# Reshaping a nanobody against a CENP-V/GFA domain protein

The target is a protein containing a CENP-V/GFA domain, and the sequence shown may be only one domain of it.

Target sequence: MSNIGSCLCHKVKFSVPCEIKTVYHCHCSLCRKQTGTGANAATLVKENQFKWLMGKEYVATYKKETGFTSSFCNRCGSPVPNKINGTNYMWIPLGLLEQPFKPDLKLNFCIESKHDWVVLGDAHKNFAHLPELEEFLKFFE

Starting nanobody: QVQLVESGGGLVQAGGSLRLSCAASGSTLSNYEVGWYRQAPGKQRELVAAIILGWSTNYADSVKGRFTLSRDNAKNTVYLQMNSLKPEDTAVYYCNVDDDLGYWGQGTQVTVSS

Folding the sequences together gives this model.
Amino acid sequence: MSNIGSCLCHKVKFSVPCEIKTVYHCHCSLCRKQTGTGANAATLVKENQFKWLMGKEYVATYKKETGFTSSFCNRCGSPVPNKINGTNYMWIPLGLLEQPFKPDLKLNFCIESKHDWVVLGDAHKNFAHLPELEEFLKFFE
Amino acid sequence: QVQLVESGGGLVQAGGSLRLSCAASGSTLSNYEVGWYRQAPGKQRELVAAIILGWSTNYADSVKGRFTLSRDNAKNTVYLQMNSLKPEDTAVYYCNVDDDLGYWGQGTQVTVSS
């Protein structure tokens, strides 16, 4: 099974040739500003289960002075996959995926930082805070 | 709404150490990017160190190896341990969450005498 994703202008495309079992929304302020929405809706996949199909030359990366990074298509602005530094995982924005899928586990993180106007959907687990990185990654193993 | 209180500044001789504290109330710091910044007279405010959601830390080149940033989640506090202080480290030090320009506190003065 291969999940195909593309940015708004379709110049950047990628594949995730594995089953996506876990998805999450993170409501921290960095995630809200990266996406321009109430939360970052994403999953993580191992780097060796991720493949750029085309348009990697259109991928630009902004790096904050603090070290936070955000990758996007420099033609249309869509957030695109980004490697999580210090790990072997890729961050995958769910909105770019073309095909529907049914995850086994749906998570909400950083609900304490959620704006009041955000409408929460159903989730299996809700967390007030973001866990330590090692614990967070275990959800995607 | 997060409220931050900086403390731990003072006068110290070159080569000495200080430990700055940034205590938070109103929300848990682990959900934020927390940074220490400093501003010397007549200079722009600059980043000294940052902890991003508890996952990574970054330091300005001028302080690497001398300053250590840490977090105590039980006390909802971020610390900046400053060792081997130099006169050029003299500044007002501020902590801030998420680079929010509206949440700069009063800061804490650090003065390093030669």
């Amino acid at each position: 099974m291969s999940n195909i994703g593309s940015c708004l202008c379709h110049k950047v495309k990628f594949s995730v040739p594995c089953e996506i079992k876990t998805v999450y929304h993170c409501h921290c302020s960095l995630c809200r500003k990266q996406t321009g929405t109430g939360a970052n809706a994403a999953t993580l996949v191992k780097e060796n289960q991720f493949k750029w199909l085309m348009g990697k030359e259109y991928v630009a990366t902004y790096k904050k002075e603090t070290g936070f990074t955000s990758s996007f298509c420099n033609r249309c602005g869509s957030p695109v996959p980004n490697k999580i530094n210090g790990t072997n995982y890729m961050w995958i924005p769910l909105g770019l995926l073309e095909q529907p899928f049914k995850p086994d586990l749906k998570l909400n993180f950083c609900i304490e930082s959620k704006h009041d106007w955000v409408v929460l959907g159903d989730a299996h687990k809700n967390f007030a805070h973001l866990p330590e990185l090692e614990e967070f990654l275990k959800f995607f193993e | 709404q997060v409220q931050l209180v900086e403390s731990g500044g003072g006068l110290v001789q070159a080569g000495g150490s200080l430990r700055l504290s940034c205590a938070a109330s109103g929300s848990t710091l682990s959900n934020y990017e927390v940074g220490w910044y400093r501003q010397a007279p007549g200079k722009q405010r600059e980043l000294v160190a940052a902890i991003i959601l508890g996952w990574s830390t970054n330091y300005a080149d001028s302080v690497k190896g001398r300053f250590t940033l840490s977090r105590d989640n039980a006390k909802n506090t971020v610390y900046l341990q400053m060792n081997s202080l130099k006169p050029e480290d003299t500044a007002v030090y501020y902590c801030n969450v998420d680079d929010d320009l509206g949440y700069w506190g009063q800061g804490t003065q650090v003065t390093v005498s030669s």

The site spans the target's C28–K33, K64–F68, C110–H115 and A128–F136 regions, a mix of helices, strands and loops. Numbering is sequential along each chain, rather than by an antibody scheme, and every replacement is in the binder. All structures and binding outcomes here are computed, and none has been measured.

## N31D

In CDR1, N31 rests against the target's C110 and H129, hydrogen bonding to H129 and the backbone of A128 and L130. If we introduce N31D, should we expect improvement?

No, expect no meaningful change. The similarly shaped aspartate keeps most of these contacts, trading the bond to the target's A128 for one to S113. The starting design stays.

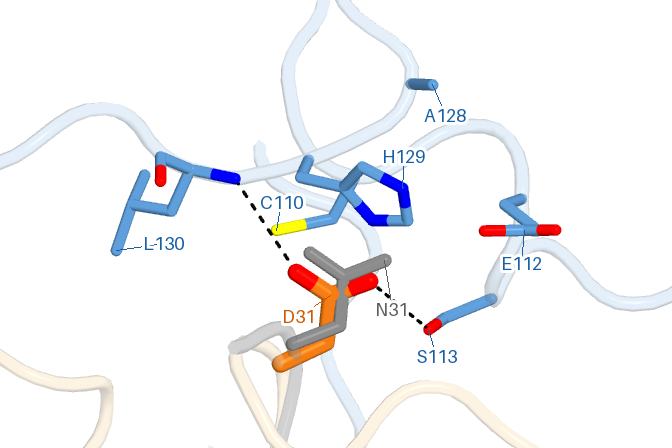
N31D near the target's C110, H129 and L130, with the old side chain gray, the new one orange and target residues blue. Dashes in these pictures mark polar contacts in a single prediction; a bond that most other predictions lack is treated as absent in the text.

## N31G, D98E and D99K

Now N31 loses its side chain, and two CDR3 residues change: D98, which bonds to the target's S29, and D99, which pairs with its K64. Would this mutant lose grip?

No, its predicted grip tightens, making it the best design so far. G31 bonds through its backbone to the target's S29, and E98 takes over the K64 salt bridge, while K99 has no lasting contact. The longer glutamate may reach the lysine more comfortably, but no replacement is isolated.

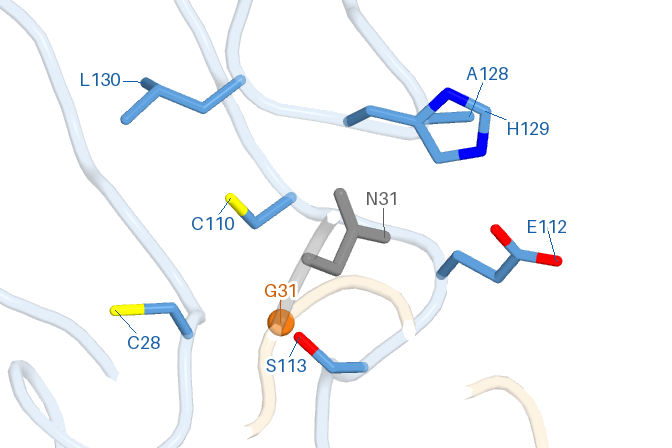
N31G near the target's C110, H129 and L130.

## E33Q, A50R and G54D

E33 in CDR1 forms a salt bridge with the target's K64 and a hydrogen bond with T66. In CDR2, A50 touches that same threonine and G54 grazes the target's E132. Can we order E33Q, A50R and G54D without worrying about binding?

No, predicted binding drops sharply, and the mutant cannot be placed reliably. Glutamine gives up the charge pairing, arginine may crowd the threonine, and aspartate could repel the target's E132. Any might be responsible.

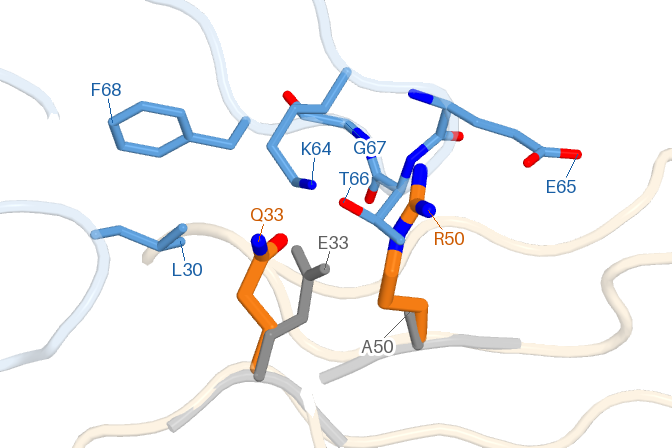
E33Q and A50R near the target's K64 and T66, with the mutant laid onto the earlier design's pose.

## A50T, W55Y and N58Y

In CDR2, W55 lies against the target's L130, E132, L133 and F136 and bonds to the P131 backbone. A50 and N58 touch the target's T66, and N58 also bonds to the E65 backbone. Should we expect A50T, W55Y and N58Y to help?

No, expect a steep decline, with no trustworthy binding arrangement. Tyrosine may cover the largely hydrophobic patch less well than tryptophan, and the other replacements may add too much bulk.

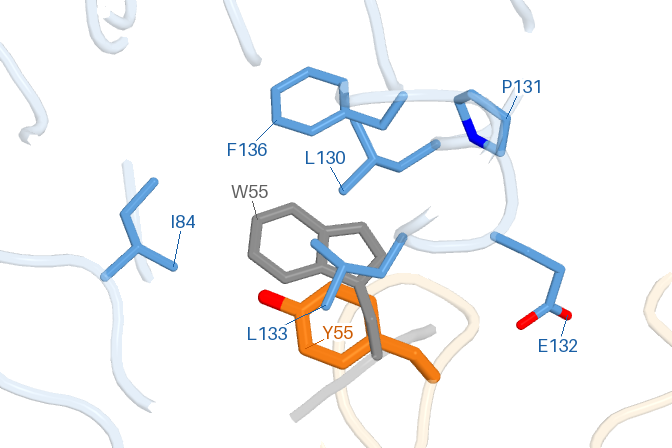
W55Y beside the target's L130, P131, L133 and F136.

## G31Y, A50Q and G54A

G31 bonds to the target's S29, A50 meets T66, and G54 brushes E132. If all three grow, through G31Y, A50Q and G54A, would the binder lose grip?

Yes, the predicted grip loosens greatly, and the binder's position becomes uncertain. Crowding is plausible, as is lost backbone freedom at the glycines.

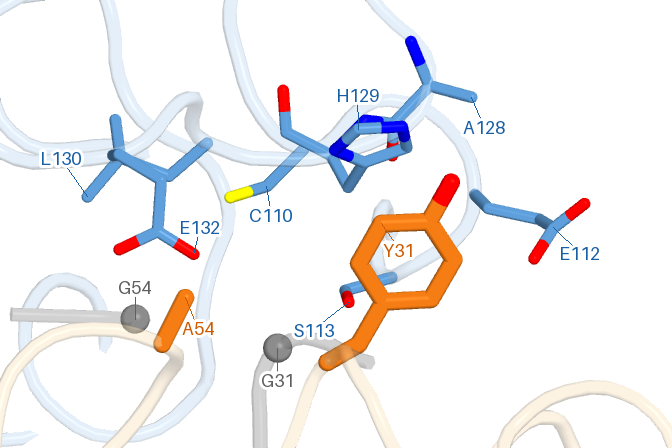
G31Y and G54A near the target's H129, L130 and E132.

## S30R, L53P and T57I

S30 in CDR1 skims the target's E112, S113, A128 and H129. In CDR2, L53 touches the target's C28, while T57 has no regular partner. Is it safe to order S30R, L53P and T57I?

No, binding likely drops. R30 reaches the target's H129, P53 shifts to L30, and I57 stays unengaged. The binder's T28 loses the target's E112, and G31 loses a bond to S29. Proline may distort the loop, though it is not tested alone.

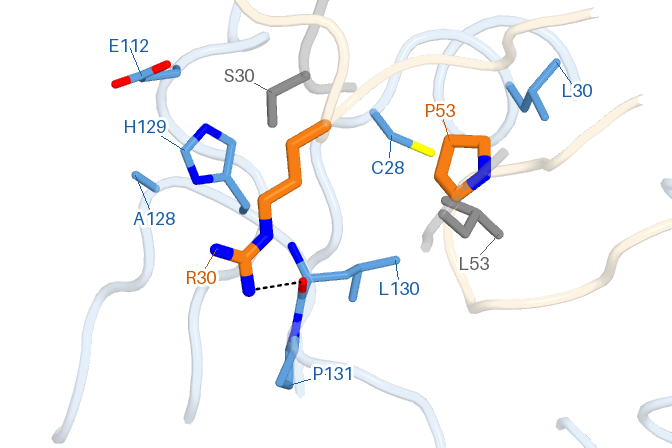
S30R and L53P near the target's C28, L30 and H129.

## Y32Q, I52T, N58L and E98D

Y32 in CDR1 contacts the target's S29, R32 and S113, and I52 in CDR2 leans on F68. The binder's N58 engages the target's E65 and T66, while E98 pairs with K64. Should Y32Q, I52T, N58L and E98D improve matters?

No, expect a large decline. Q32 bonds only to the target's S29 and L58 loses the E65 bond, yet T52 and D98 keep their partners. Reduced nonpolar bulk at binder positions 32 and 52 may matter, but the contacts only partly explain the fall.

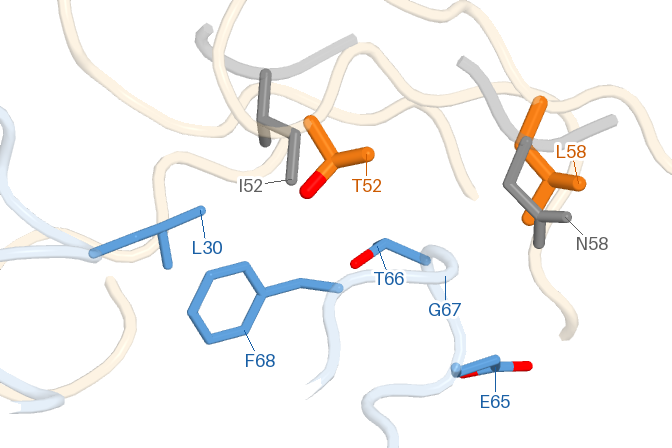
I52T and N58L near the target's E65, T66 and F68.

## G31D

G31 holds the target's S29 through backbone hydrogen bonds. With G31D alone, would the grip weaken?

No, the predicted grip stays about the same, and glycine is retained. D31 bonds to the target's H129 and L130 backbone but sits near the negative E112, so gains and costs may cancel. Since aspartate also matched asparagine, the earlier improvement may owe more to CDR3 than to glycine.

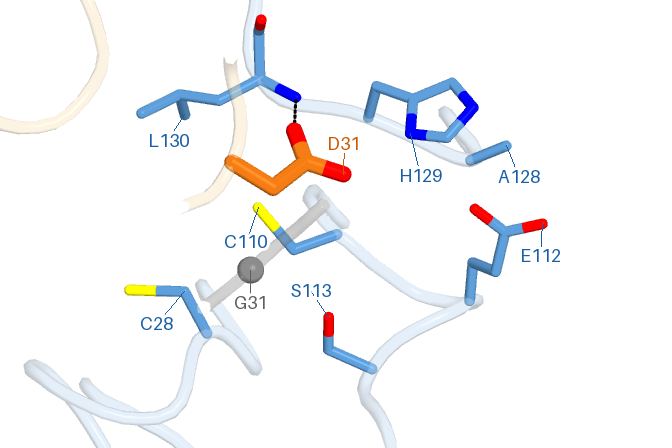
G31D near the target's E112, H129 and L130.

## Y32N

Y32 rests against the target's S29 and S113 and hydrogen bonds to R32. Can we order Y32N without concern?

No, binding is predicted to fall. N32 bonds only to the target's S29, and the binder's T28 and N73 lose contacts with the target's E112 and H129, respectively. In this setting, the ring may help seat CDR1.

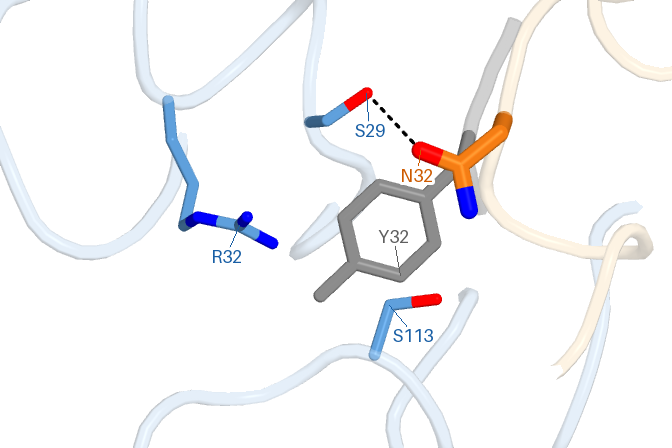
Y32N near the target's S29, R32 and S113.

## S30R, G31D, Y32N and L53F

S30 lightly meets the target around H129, G31 bonds to S29, Y32 spans S29, R32 and S113, and L53 touches C28. If we combine S30R, G31D, Y32N and L53F, should we expect improvement?

Yes, improvement is expected, and this becomes the best design so far. R30 and D31 both engage the target's H129 and L130 backbone, while N32 only grazes S29. F53 spreads across the target's C28, L30 and L130, a nonpolar surface suited to an aromatic ring. Phenylalanine is a tempting explanation, but it is not isolated. Y32N, predicted to hurt alone, is tolerated in this company.

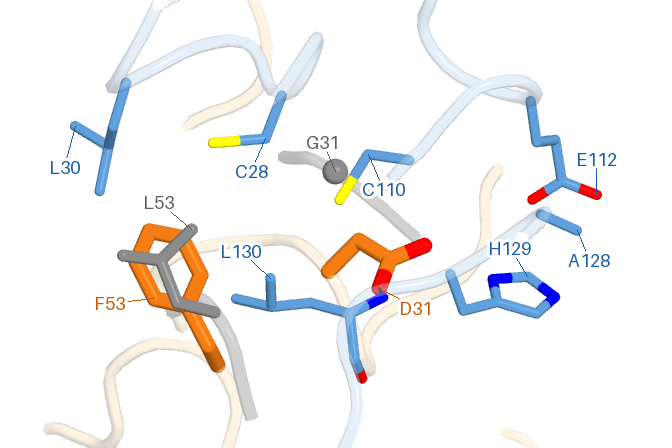
G31D and L53F near the target's C28, L30, H129 and L130.

## T28I, T57I and G102S

T28 in CDR1 bonds to the target's E112 and touches H129. Neither T57 nor G102 in CDR3 has a steady partner. Would T28I, T57I and G102S loosen the hold?

No, the modelled hold is much the same, so these replacements are left behind. None of the new residues engages the target consistently, suggesting that T28's contacts are dispensable here.

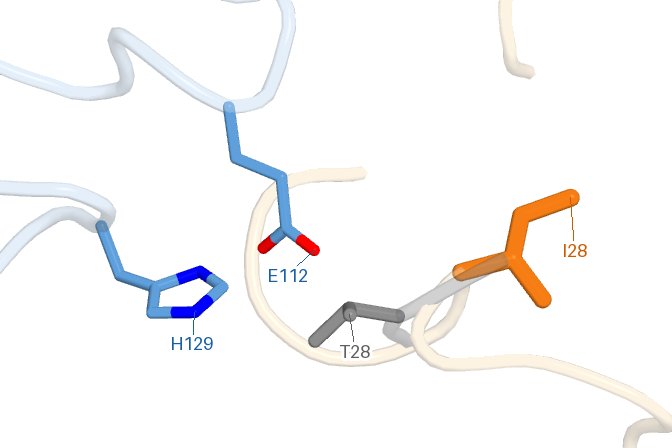
T28I near the target's E112 and H129.

## D31Y, E33L and W55K

D31 engages the target's C110, H129 and L130, E33 holds K64 and T66, and W55 covers the patch around L133 and F136. Could we order D31Y, E33L and W55K and count on keeping binding?

No, predicted binding falls heavily, and no convincing complex emerges. Leucine cannot form the salt bridge, lysine brings charge to a greasy patch, and tyrosine may not fit. Their effects cannot be separated.

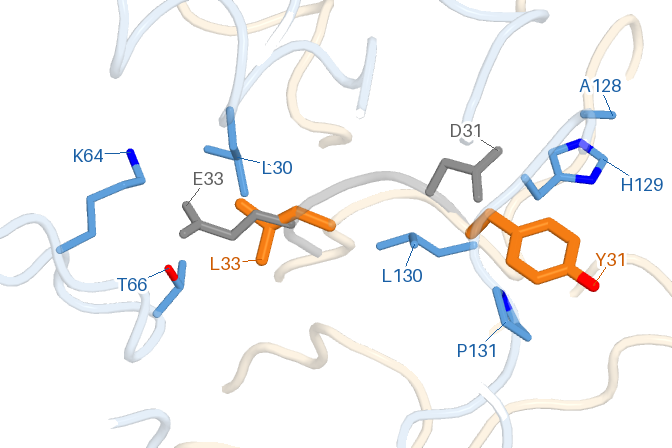
D31Y and E33L near the target's K64, T66 and H129.

## E33G, A50L and I52F

E33, A50 and I52 all meet the target's T66, with E33 also reaching K64 and I52 reaching F68. Should we expect E33G, A50L and I52F to do better?

No, expect a major decline, with the binding geometry unresolved. Glycine removes the salt bridge, while the larger side chains may overfill the space around the target's T66.

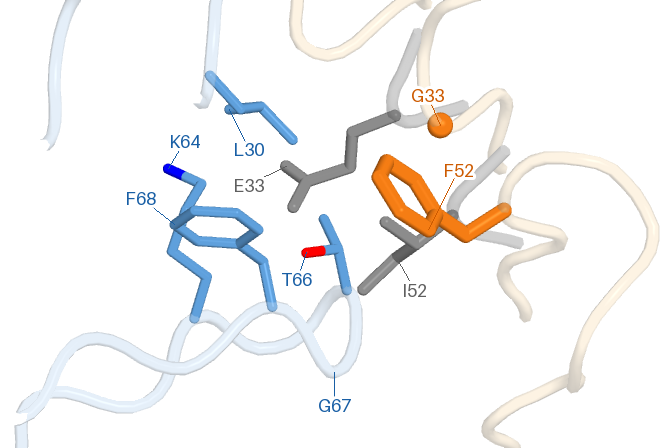
I52F and E33G near the target's K64, T66 and F68.

## S56I

S56 in CDR2 makes no sustained contact with the target. Would S56I cost the binder any grip?

No, the predicted grip strengthens, giving a new best design so far. I56 lies against the target's G67. Glycine leaves its backbone exposed, and isoleucine probably supplies a nonpolar cover that serine could not.

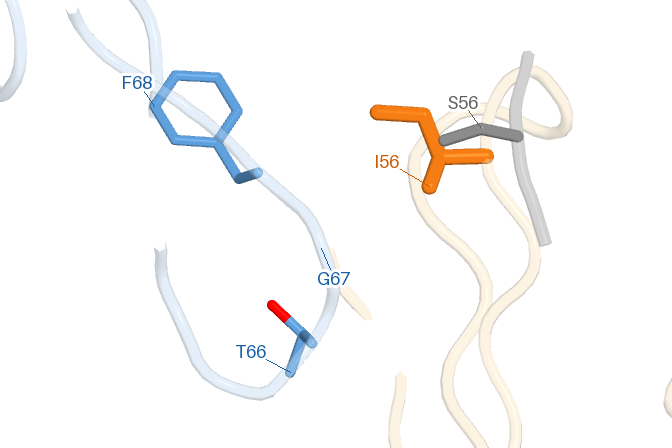
S56I beside the target's T66, G67 and F68.

## K99P

K99 in CDR3 only brushes the target's S29. Can we order K99P without risking binding?

No, binding likely weakens. P99 has no stable contact, the binder's neighboring D100 loses its bonds to the target's S29 and R32, and I56 slips off G67. Proline's restricted backbone probably reshapes CDR3, so even a residue with little contact can matter.

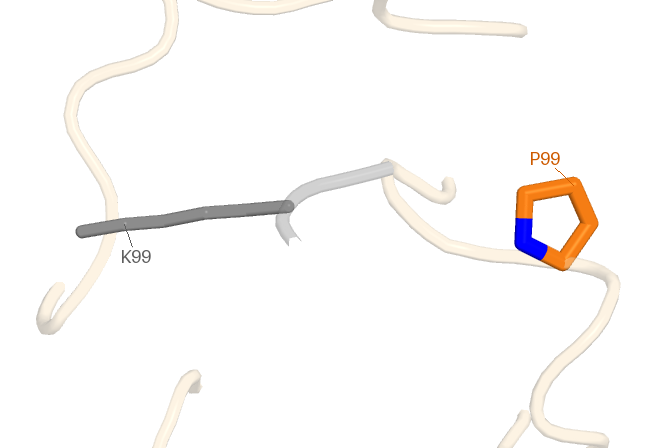
K99P, with the old binder laid onto the new pose and no target residue close enough to draw.

## I52S

I52 sits against the target's T66 and F68. If we introduce I52S, should the binder improve?

No, expect a large loss. S52 leaves both partners and merely grazes the target's L30, while the binder's T28 and D31 also lose contacts. Isoleucine probably fills a hydrophobic gap that steadies the wider interface, consistent with the poor predictions for mutants carrying threonine or phenylalanine here.

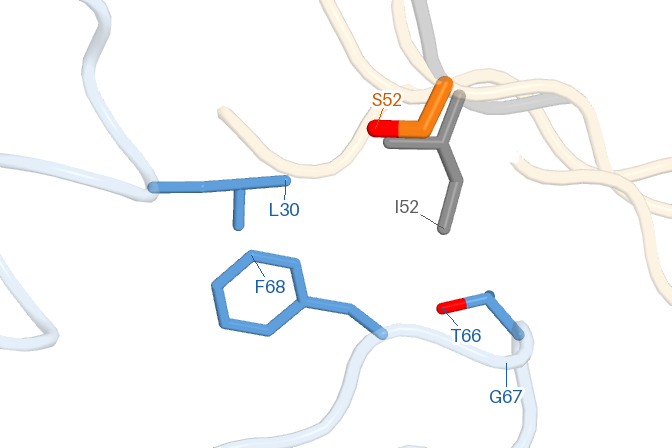
I52S near the target's L30, T66 and F68.

## What this target wants

The overall best is the S56I mutant, carrying S30R, N31D, Y32N, L53F, S56I, D98E and D99K relative to the start. Its predicted binding is far better, and its interface is modelled with confidence.

Final sequence: QVQLVESGGGLVQAGGSLRLSCAASGSTLRDNEVGWYRQAPGKQRELVAAIIFGWITNYADSVKGRFTLSRDNAKNTVYLQMNSLKPEDTAVYYCNVEKDLGYWGQGTQVTVSS

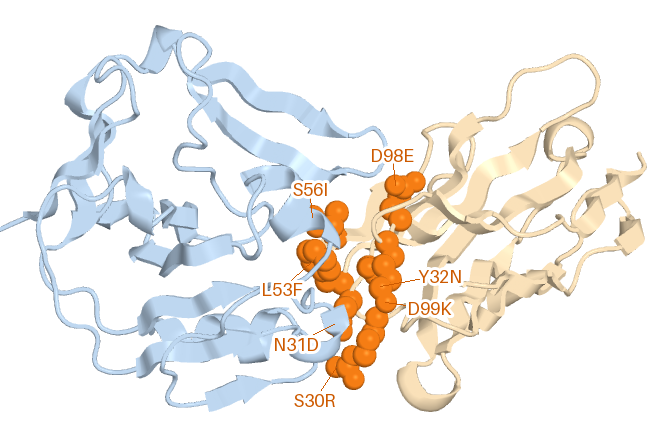
The whole final complex, with the target pale blue, the binder pale orange and side chains that differ from the start as orange spheres.

The predictions favor a hydrophobic CDR2: I52 against the target's T66 and F68, F53 across C28, L30 and L130, W55 over L130, L133 and F136, and I56 on G67. Single replacements support the two isoleucines most directly.

Polar contacts surround this core. The binder's E33 pairs with the target's K64, R71 with E132, and D100 with R32, while N58 bonds to the E65 backbone. Beside the target's H129, the binder has R30 and accepts glycine, asparagine or aspartate at position 31.

The predictions argue against serine at binder position 52 and proline at 99, and against shrinking Y32 on its own. Every mutant that enlarges A50, replaces E33 or W55, or puts tyrosine at 31 fares far worse in the models. Those changes always come with others, so the case for avoiding each is suggestive rather than settled.